# Substitutions in a nanobody against signal recognition particle 19 kDa protein

The target is the signal recognition particle 19 kDa protein of an Archaeoglobi archaeon.

Target sequence: MSEMIVYPAYIDATLKKSEGRYIAKRHAVPDPTVEEMMRAAENLGILIEVEREKAYPRQWWKKGRLRVKKTKSKGVVLREIAEEIRKMRAQRS

Starting nanobody, numbered sequentially along its chain: EVQLLESGGGLVQAGDSLRLSCAASGRTFSDYGFGWFRQAPGKEREFVAAIMRSGVLKYYADSVKGRFTISRDNAKNTVYLQMNSLKPEDTAIYYCAALRYLLDDSYLRPSGYDYWGQGTQVTVSS

The predicted pose of the binder on its target:
């Protein structure tokens, strides 16, 4: 089983790629939280682990990362997580 | 569609332990998260514990933290609630419920769950 680490920075529309965003801005979401990401990965069936104390080096103040199943390429998995967060935000009442 | 059947309830004394089981029907067990709720006479159904489909995300009501443990066994299509150090206040009908989709804190509310069992009585005497 292939696994990958996901930091909030990877899908954060408020960051430049030089600051850690991995996917294109149009696919990213603004200011994602690790809580949203873990629920998104849970709903997608790919969540393996939540590491709340780990931080992306250039976002040391924003703790948390996920370990997820790498069911597809890194870019595709990240876009699916971001899209799920977008859907979840749209359903919030 | 998921059908749920709780078992393991009974009459026990304060301080005793019980393990509730929730047997789920069908091949879709691994697609669902599960929760336990309880309802005492004259009260609303309240959240006890939940475990999501991955088994990674687990949640507990403050009143049961440290005493109750939720778990799941995907090979047996069964969810468990291990209840230790039981108190008279734990007396209730305990319900198992299944949810397909986790939205924020939806696991805390009965409306967040798609399917329900019929319940099993737990009575804790002083």
């Amino acid at each position: 089983m292939s696994e990958m680490i996901v930091y909030p920075a990877y899908i954060d529309a408020t960051l430049k790629k030089s600051e850690g965003r991995y996917i294109a801005k149009r696919h990213a979401v603004p200011d994602p939280t690790v809580e949203e990401m873990m629920r998104a990965a849970e709903n997608l069936g790919i969540l393996i682990e939540v590491e709340r104390e780990k931080a992306y080096p250039r976002q040391w103040w924003k703790k948390g990362r996920l370990r997820v199943k790498k069911t597809k390429s890194k870019g595709v998995v990240l876009r699916e997580i971001a899209e799920e967060i977008r859907k979840m935000r749209a359903q919030r009442s | 569609e998921v059908q749920l059947l709780e078992s393991g309830g009974g009459l026990v004394q304060a301080g005793d332990s019980l393990r509730l089981s929730c047997a789920a029907s069908g091949r879709t067990f691994s697609d669902y998260g599960f929760g336990w709720f309880r309802q005492a006479p004259g009260k609303e159904r309240e959240f006890v514990a939940a475990i999501m489909r991955s088994g990674v995300l687990k949640y507990y009501a403050d009143s049961v933290k440290g005493r109750f443990t939720i778990s799941r066994d995907n090979a047996k299509n069964t969810v468990y609630l291990q209840m230790n150090s039981l108190k008279p206040e734990d007396t209730a009908i305990y319900y198992c419920a299944a949810l397909r989709y986790l939205l924020d804190d939806s696991y805390l509310r009965p409306s967040g769950y798609d399917y329900w069992g019929q319940g099993t009585q737990v009575t804790v005497s002083s």

All structures and outcomes here are computed predictions, untested by experiment.

## Step 1: Y101R and L102F

In the binder's CDR3 loop, Y101 lies against target N43 and hydrogen-bonds to E84, while L102 rests on target R39. With arginine and phenylalanine in their places, computed binding goes down. R101 forms a salt bridge with E84 and F102 reaches target M38 and E42, but binder L103 and D104 lose their packing, suggesting a disturbed loop. The starting design remains the baseline.

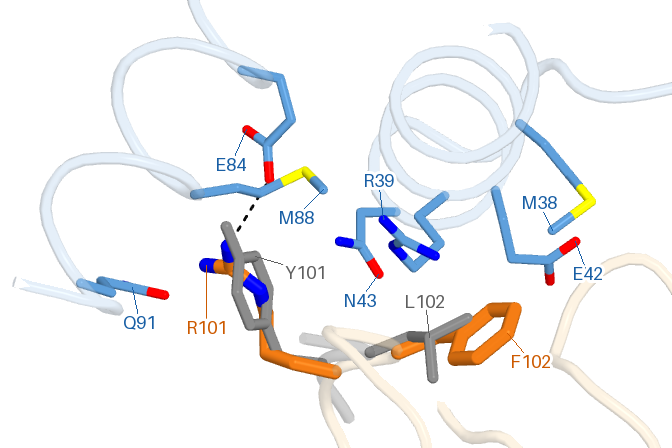
Y101R and L102F, old side chains gray and new ones orange, with target R39, E42, N43 and E84 in blue. Dashes in these pictures mark polar contacts in a single prediction; the text goes by what most predictions agree on, which may be fewer bonds.

## Step 2: S54T

Binder S54, in CDR2, hydrogen-bonds to E42 on a target helix. Threonine adds a methyl group, and computed binding goes up. T54 keeps the hydrogen bonding and also nestles against target E42 and G45, probably filling a little spare room. S54T joins the baseline.

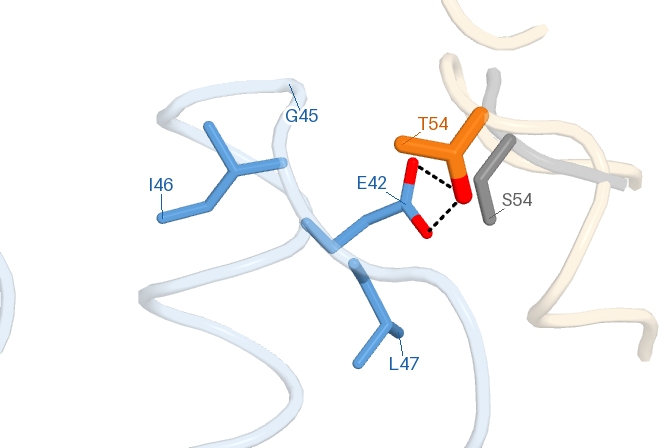
S54T beside target E42 and G45.

## Step 3: L102M and L103V

Methionine replaces binder L102, against target R39, and valine replaces L103, against target M88 and Q91. Computed binding holds about level. M102 adds contact with target E42 while the shorter V103 loses M88, so gain and loss may cancel. Neither substitution is kept.

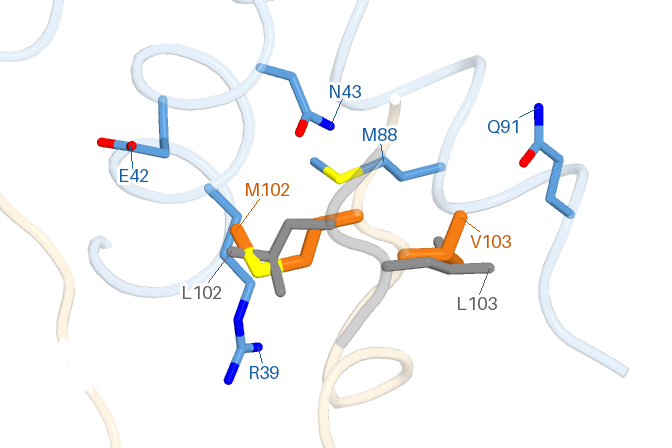
L102M and L103V with target R39, E42, M88 and Q91.

## Step 4: T54Y

Binder T54, lying against target E42 and G45, becomes tyrosine. Computed binding goes down sharply, and no reliable bound arrangement emerges. A site that accepts serine and threonine probably lacks room for an aromatic ring. T54 stays.

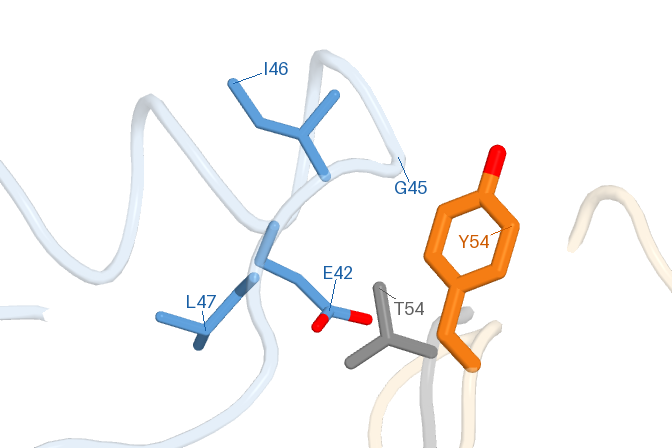
T54Y near target E42, G45 and L47.

## Step 5: V56S, Y101Q and D104N

Binder V56 touches target L47 and I48, Y101 contacts target N43, E84 and M88, and D104 forms a salt bridge with target R92. When they become serine, glutamine and asparagine, computed binding goes down steeply. The nanobody can no longer be placed with confidence. Losing nonpolar surface and a charge together may be responsible, but no single substitution can be blamed.

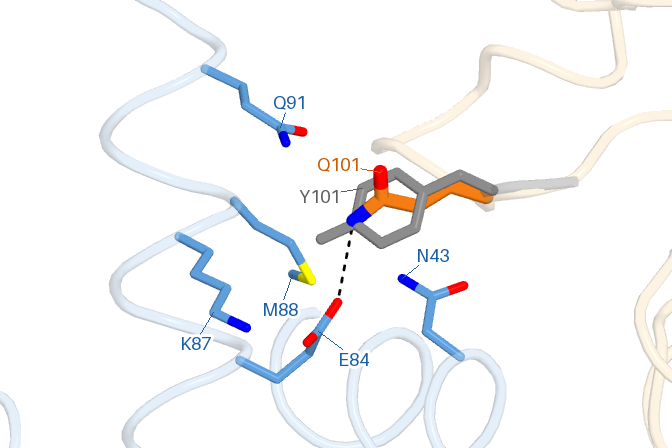
Y101Q with target N43, E84 and M88.

## Step 6: L103V and D104L

Valine replaces binder L103, beside target M88 and Q91, and leucine replaces D104, the partner of target R92. Computed binding goes down. V103 touches only Q91, and L104 retains just a backbone hydrogen bond to target R39. Since L103V is tolerated in step 3, the uncompensated loss of the R92 interaction is the likelier cause.

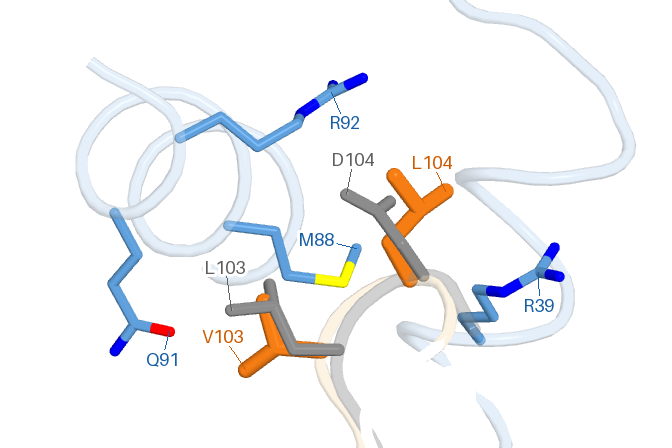
L103V and D104L with target R39, M88, Q91 and R92.

## Step 7: Y101R

Binder Y101, which touches target N43 and M88 and hydrogen-bonds to E84, changes to arginine on its own. Computed binding is essentially unchanged, and the baseline keeps tyrosine. R101 still meets N43, pairs its charge with E84 and hydrogen-bonds to target Q91, plausibly offsetting the lost ring contacts. This points toward L102F as the liability in step 1, although that baseline lacks T54.

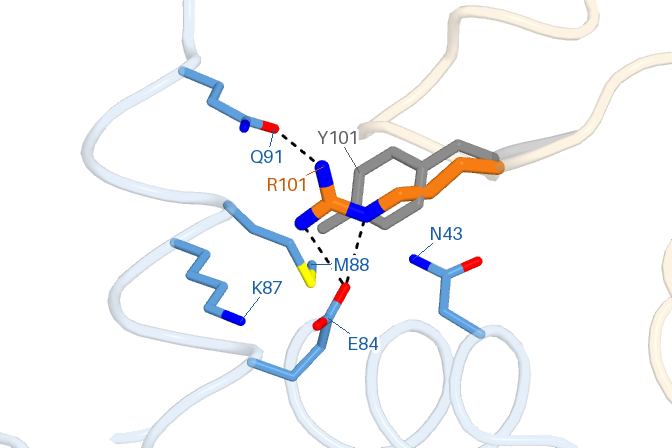
Y101R among target N43, E84, M88 and Q91.

## Step 8: Y101F and L102V

Phenylalanine removes the hydroxyl that binder Y101 offers target E84, and valine shortens L102, which leans on target R39. The pair sends computed binding far down. F101 only grazes target N43, and V102 keeps its backbone hydrogen bond to N43 but leaves R39. Either loss could matter.

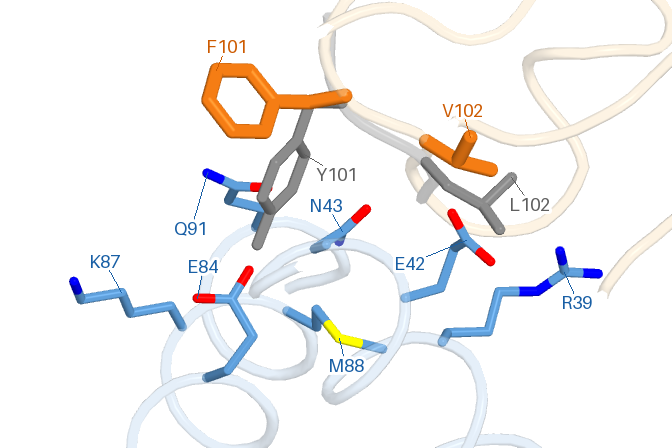
Y101F and L102V with target R39, N43 and E84.

## Step 9: L57H and Y59I

In CDR2, binder L57 lies across target M38, E42 and L47, while Y59 just brushes M38. With histidine and isoleucine there, computed binding goes down by a wide margin. No dependable complex is predicted. Polar histidine may suit the M38 and L47 surface poorly, though its effect cannot be separated from that of Y59I.

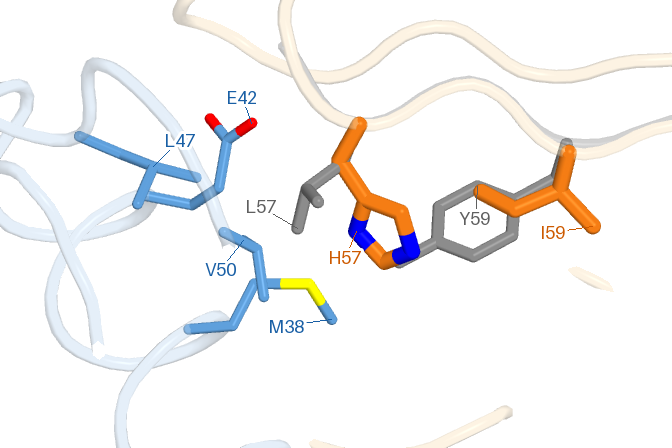
L57H and Y59I near target M38, E42 and L47.

## Step 10: L102S

Serine alone replaces binder L102, whose side chain meets target R39 and whose backbone bonds to target N43. Computed binding goes down heavily. S102 makes only glancing contact with either residue. Leucine probably covers the hydrocarbon stretch of R39 and thereby holds its own backbone in position for hydrogen bonding.

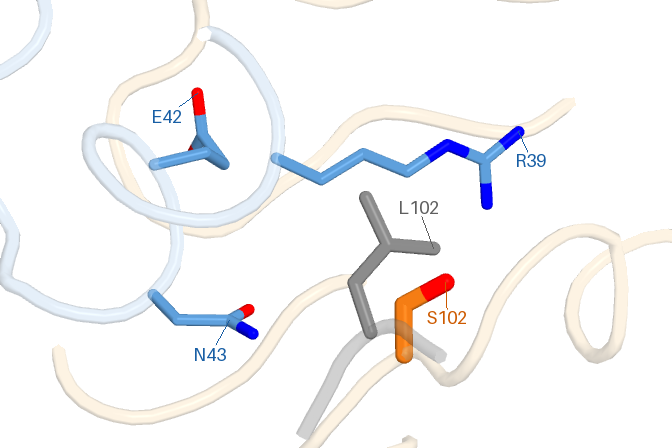
L102S beside target R39 and N43.

## Step 11: L102N and L103Q

The binder leucines that contact target R39, M88 and Q91 become the amides asparagine and glutamine. Computed binding again goes far down. N102 keeps the backbone bond to target N43, Q103 hydrogen-bonds to Q91, and binder D105 gains a salt bridge with R39. These polar links apparently cannot repay the lost leucine packing and the separation of binder Y101 from target E84.

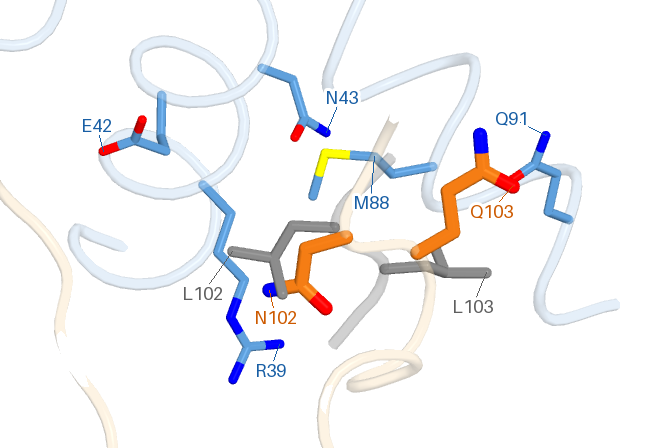
L102N and L103Q with target R39, N43, M88 and Q91.

## Step 12: L102P and L103F

The same leucines, against target R39, M88 and Q91, now become proline and phenylalanine. Computed binding goes down markedly. P102 retains only the backbone bond to target N43, and F103 merely skims R39. Binder R53 gains packing against target E42, but Y101 loses target E84. Nonpolar character seems insufficient without a suitable shape.

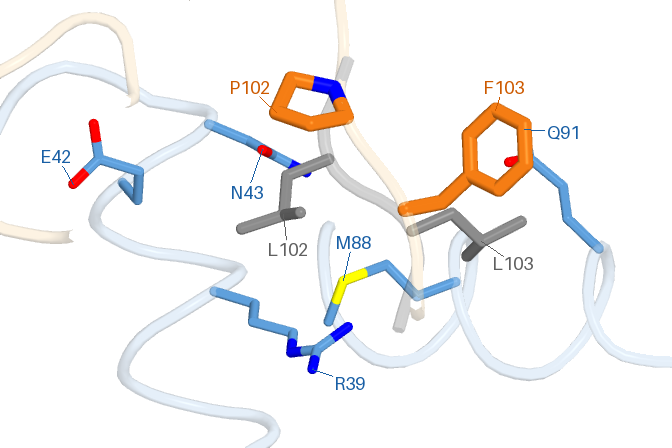
L102P and L103F with target R39, N43, M88 and Q91.

## Step 13: R53V, V56M and L102H

Binder R53 hydrogen-bonds to target E42 and N43 and touches G45, V56 meets target L47 and I48, and L102 covers target R39. Changing them to valine, methionine and histidine drives computed binding far down. The resulting complex is too uncertain for its contacts to explain why.

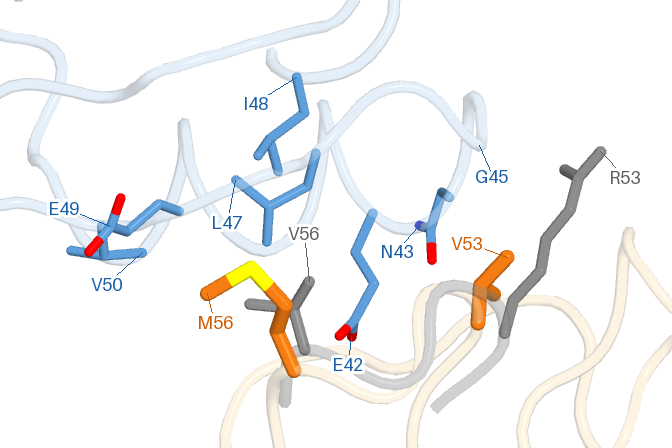
R53V and V56M near target E42, N43, L47 and I48.

## Step 14: Y59E and D104E

Glutamate replaces both binder Y59, at the edge of target M38, and D104, paired with target R92. Computed binding goes down. E104 preserves the interactions of aspartate, and E59 has no lasting contact with the target. These small contact differences leave the decline unexplained.

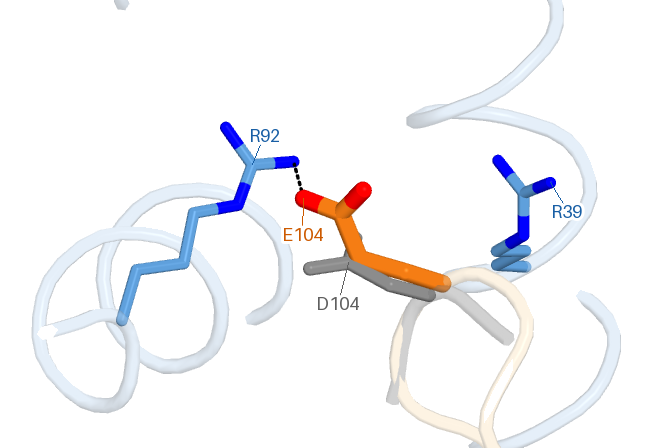
D104E with target R39 and R92.

## Step 15: L57W and L102N

Binder L57, against target M38, E42 and L47, becomes tryptophan, and L102, against target R39, becomes asparagine. Computed binding goes down greatly, leaving no trustworthy bound geometry. Crowding at 57 and lost nonpolar contact at 102 are both plausible causes. The baseline still carries only S54T.

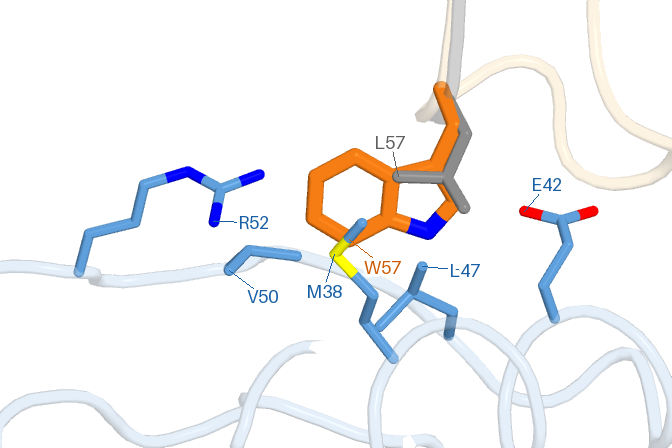
L57W, laid onto the earlier design's pose, with target M38, E42 and L47.

## Step 16: L102M, L103V and D104Y

The substitutions of step 3 return at the binder leucines facing target R39, M88 and Q91, and tyrosine replaces D104, the salt-bridge partner of target R92. Computed binding goes up, and all three enter the baseline.

M102 and V103 make the same contacts as in step 3. Y104 gives up the salt bridge but keeps the backbone bond to R39, hydrogen-bonds to target E36, and lies against E36, M88, R89 and R92. Because the other two substitutions are neutral as a pair, the gain can be assigned to D104Y in this setting. Its ring probably bridges the target's helices and covers M88, which valine leaves. Leucine at 104 has neither that reach nor a hydroxyl.

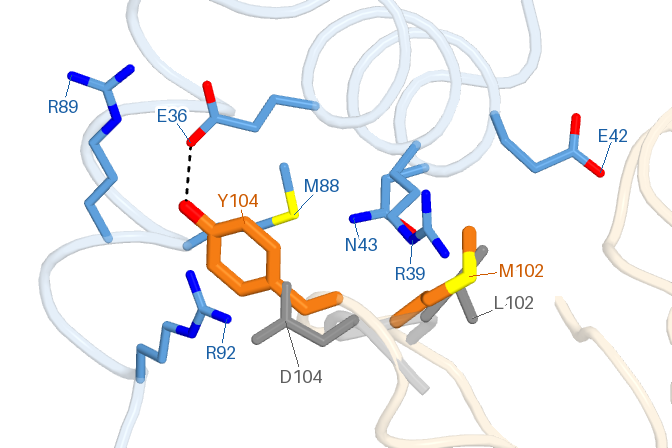
L102M and D104Y with target E36, R39, E42, M88, R89 and R92.

## Step 17: Y101R and P110E

Binder Y101, now touching target N43 and hydrogen-bonding to E84, becomes arginine. P110, a CDR3 residue without persistent target contact, becomes glutamate. Computed binding goes up, and both are kept.

R101 stays against N43, forms a salt bridge with E84 and hydrogen-bonds to target Q91, despite the nearby positive charge of target K87. E110 makes no stable contact. Arginine may cost less than in step 7 because tyrosine no longer touches target M88 in this baseline, or P110E may act indirectly on the loop. The step does not distinguish these possibilities.

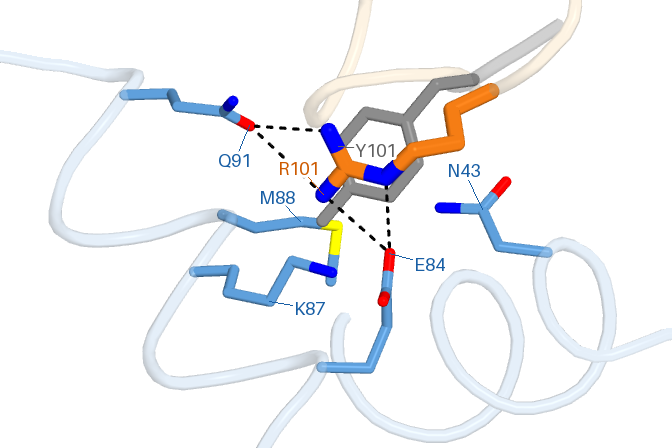
Y101R with target N43, E84, K87 and Q91.

## The design with S54T, Y101R, L102M, L103V, D104Y and P110E

The baseline after step 17 is the best design overall, with computed binding far above the start and a confidently predicted interface.

Final sequence: EVQLLESGGGLVQAGDSLRLSCAASGRTFSDYGFGWFRQAPGKEREFVAAIMRTGVLKYYADSVKGRFTISRDNAKNTVYLQMNSLKPEDTAIYYCAALRRMVYDSYLRESGYDYWGQGTQVTVSS

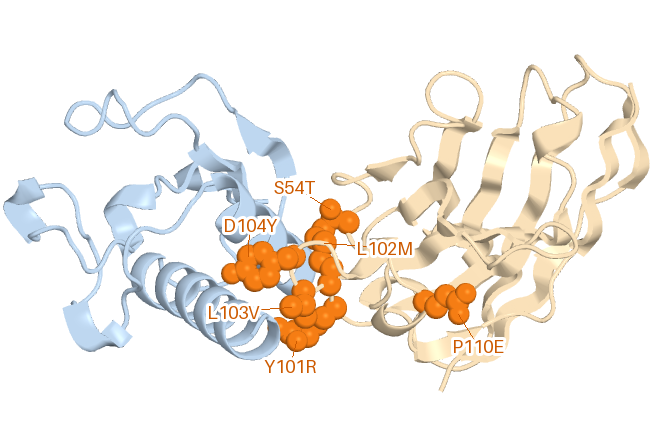
The final complex, target pale blue and binder pale orange, with side chains that differ from the start as orange spheres.

## What this target wants from a binder

The predictions favor a binder that grips the helix bearing target R39, E42 and N43 with both CDR2 and CDR3. In CDR2, position 54 suits a small hydrogen-bonding side chain, with threonine ahead of serine and tyrosine strongly disfavored. Binder M52 and R53 also engage E42, while aliphatic V56 and L57 cover the patch around target L47. Keeping these is prudent, although M52 is never varied and the others change only in combinations.

In CDR3, the predictions favor a side chain at 101 that can donate a hydrogen bond to target E84, either tyrosine or arginine. Position 102 suits a flexible nonpolar residue long enough to cover R39, such as leucine or methionine, and 103 accepts leucine or valine against target Q91. At 104, tyrosine spanning target E36 and the helix bearing M88 and R92 does best, in company with M102 and V103. Binder E110 has no demonstrated role of its own.

Predicted binding suffers with serine at 102, and in every combination that puts a shorter, polar or ring-bearing residue there. It also suffers when the links to target E84 or R92 are given up with little in return. New polar contacts appear to help when the packing around them survives.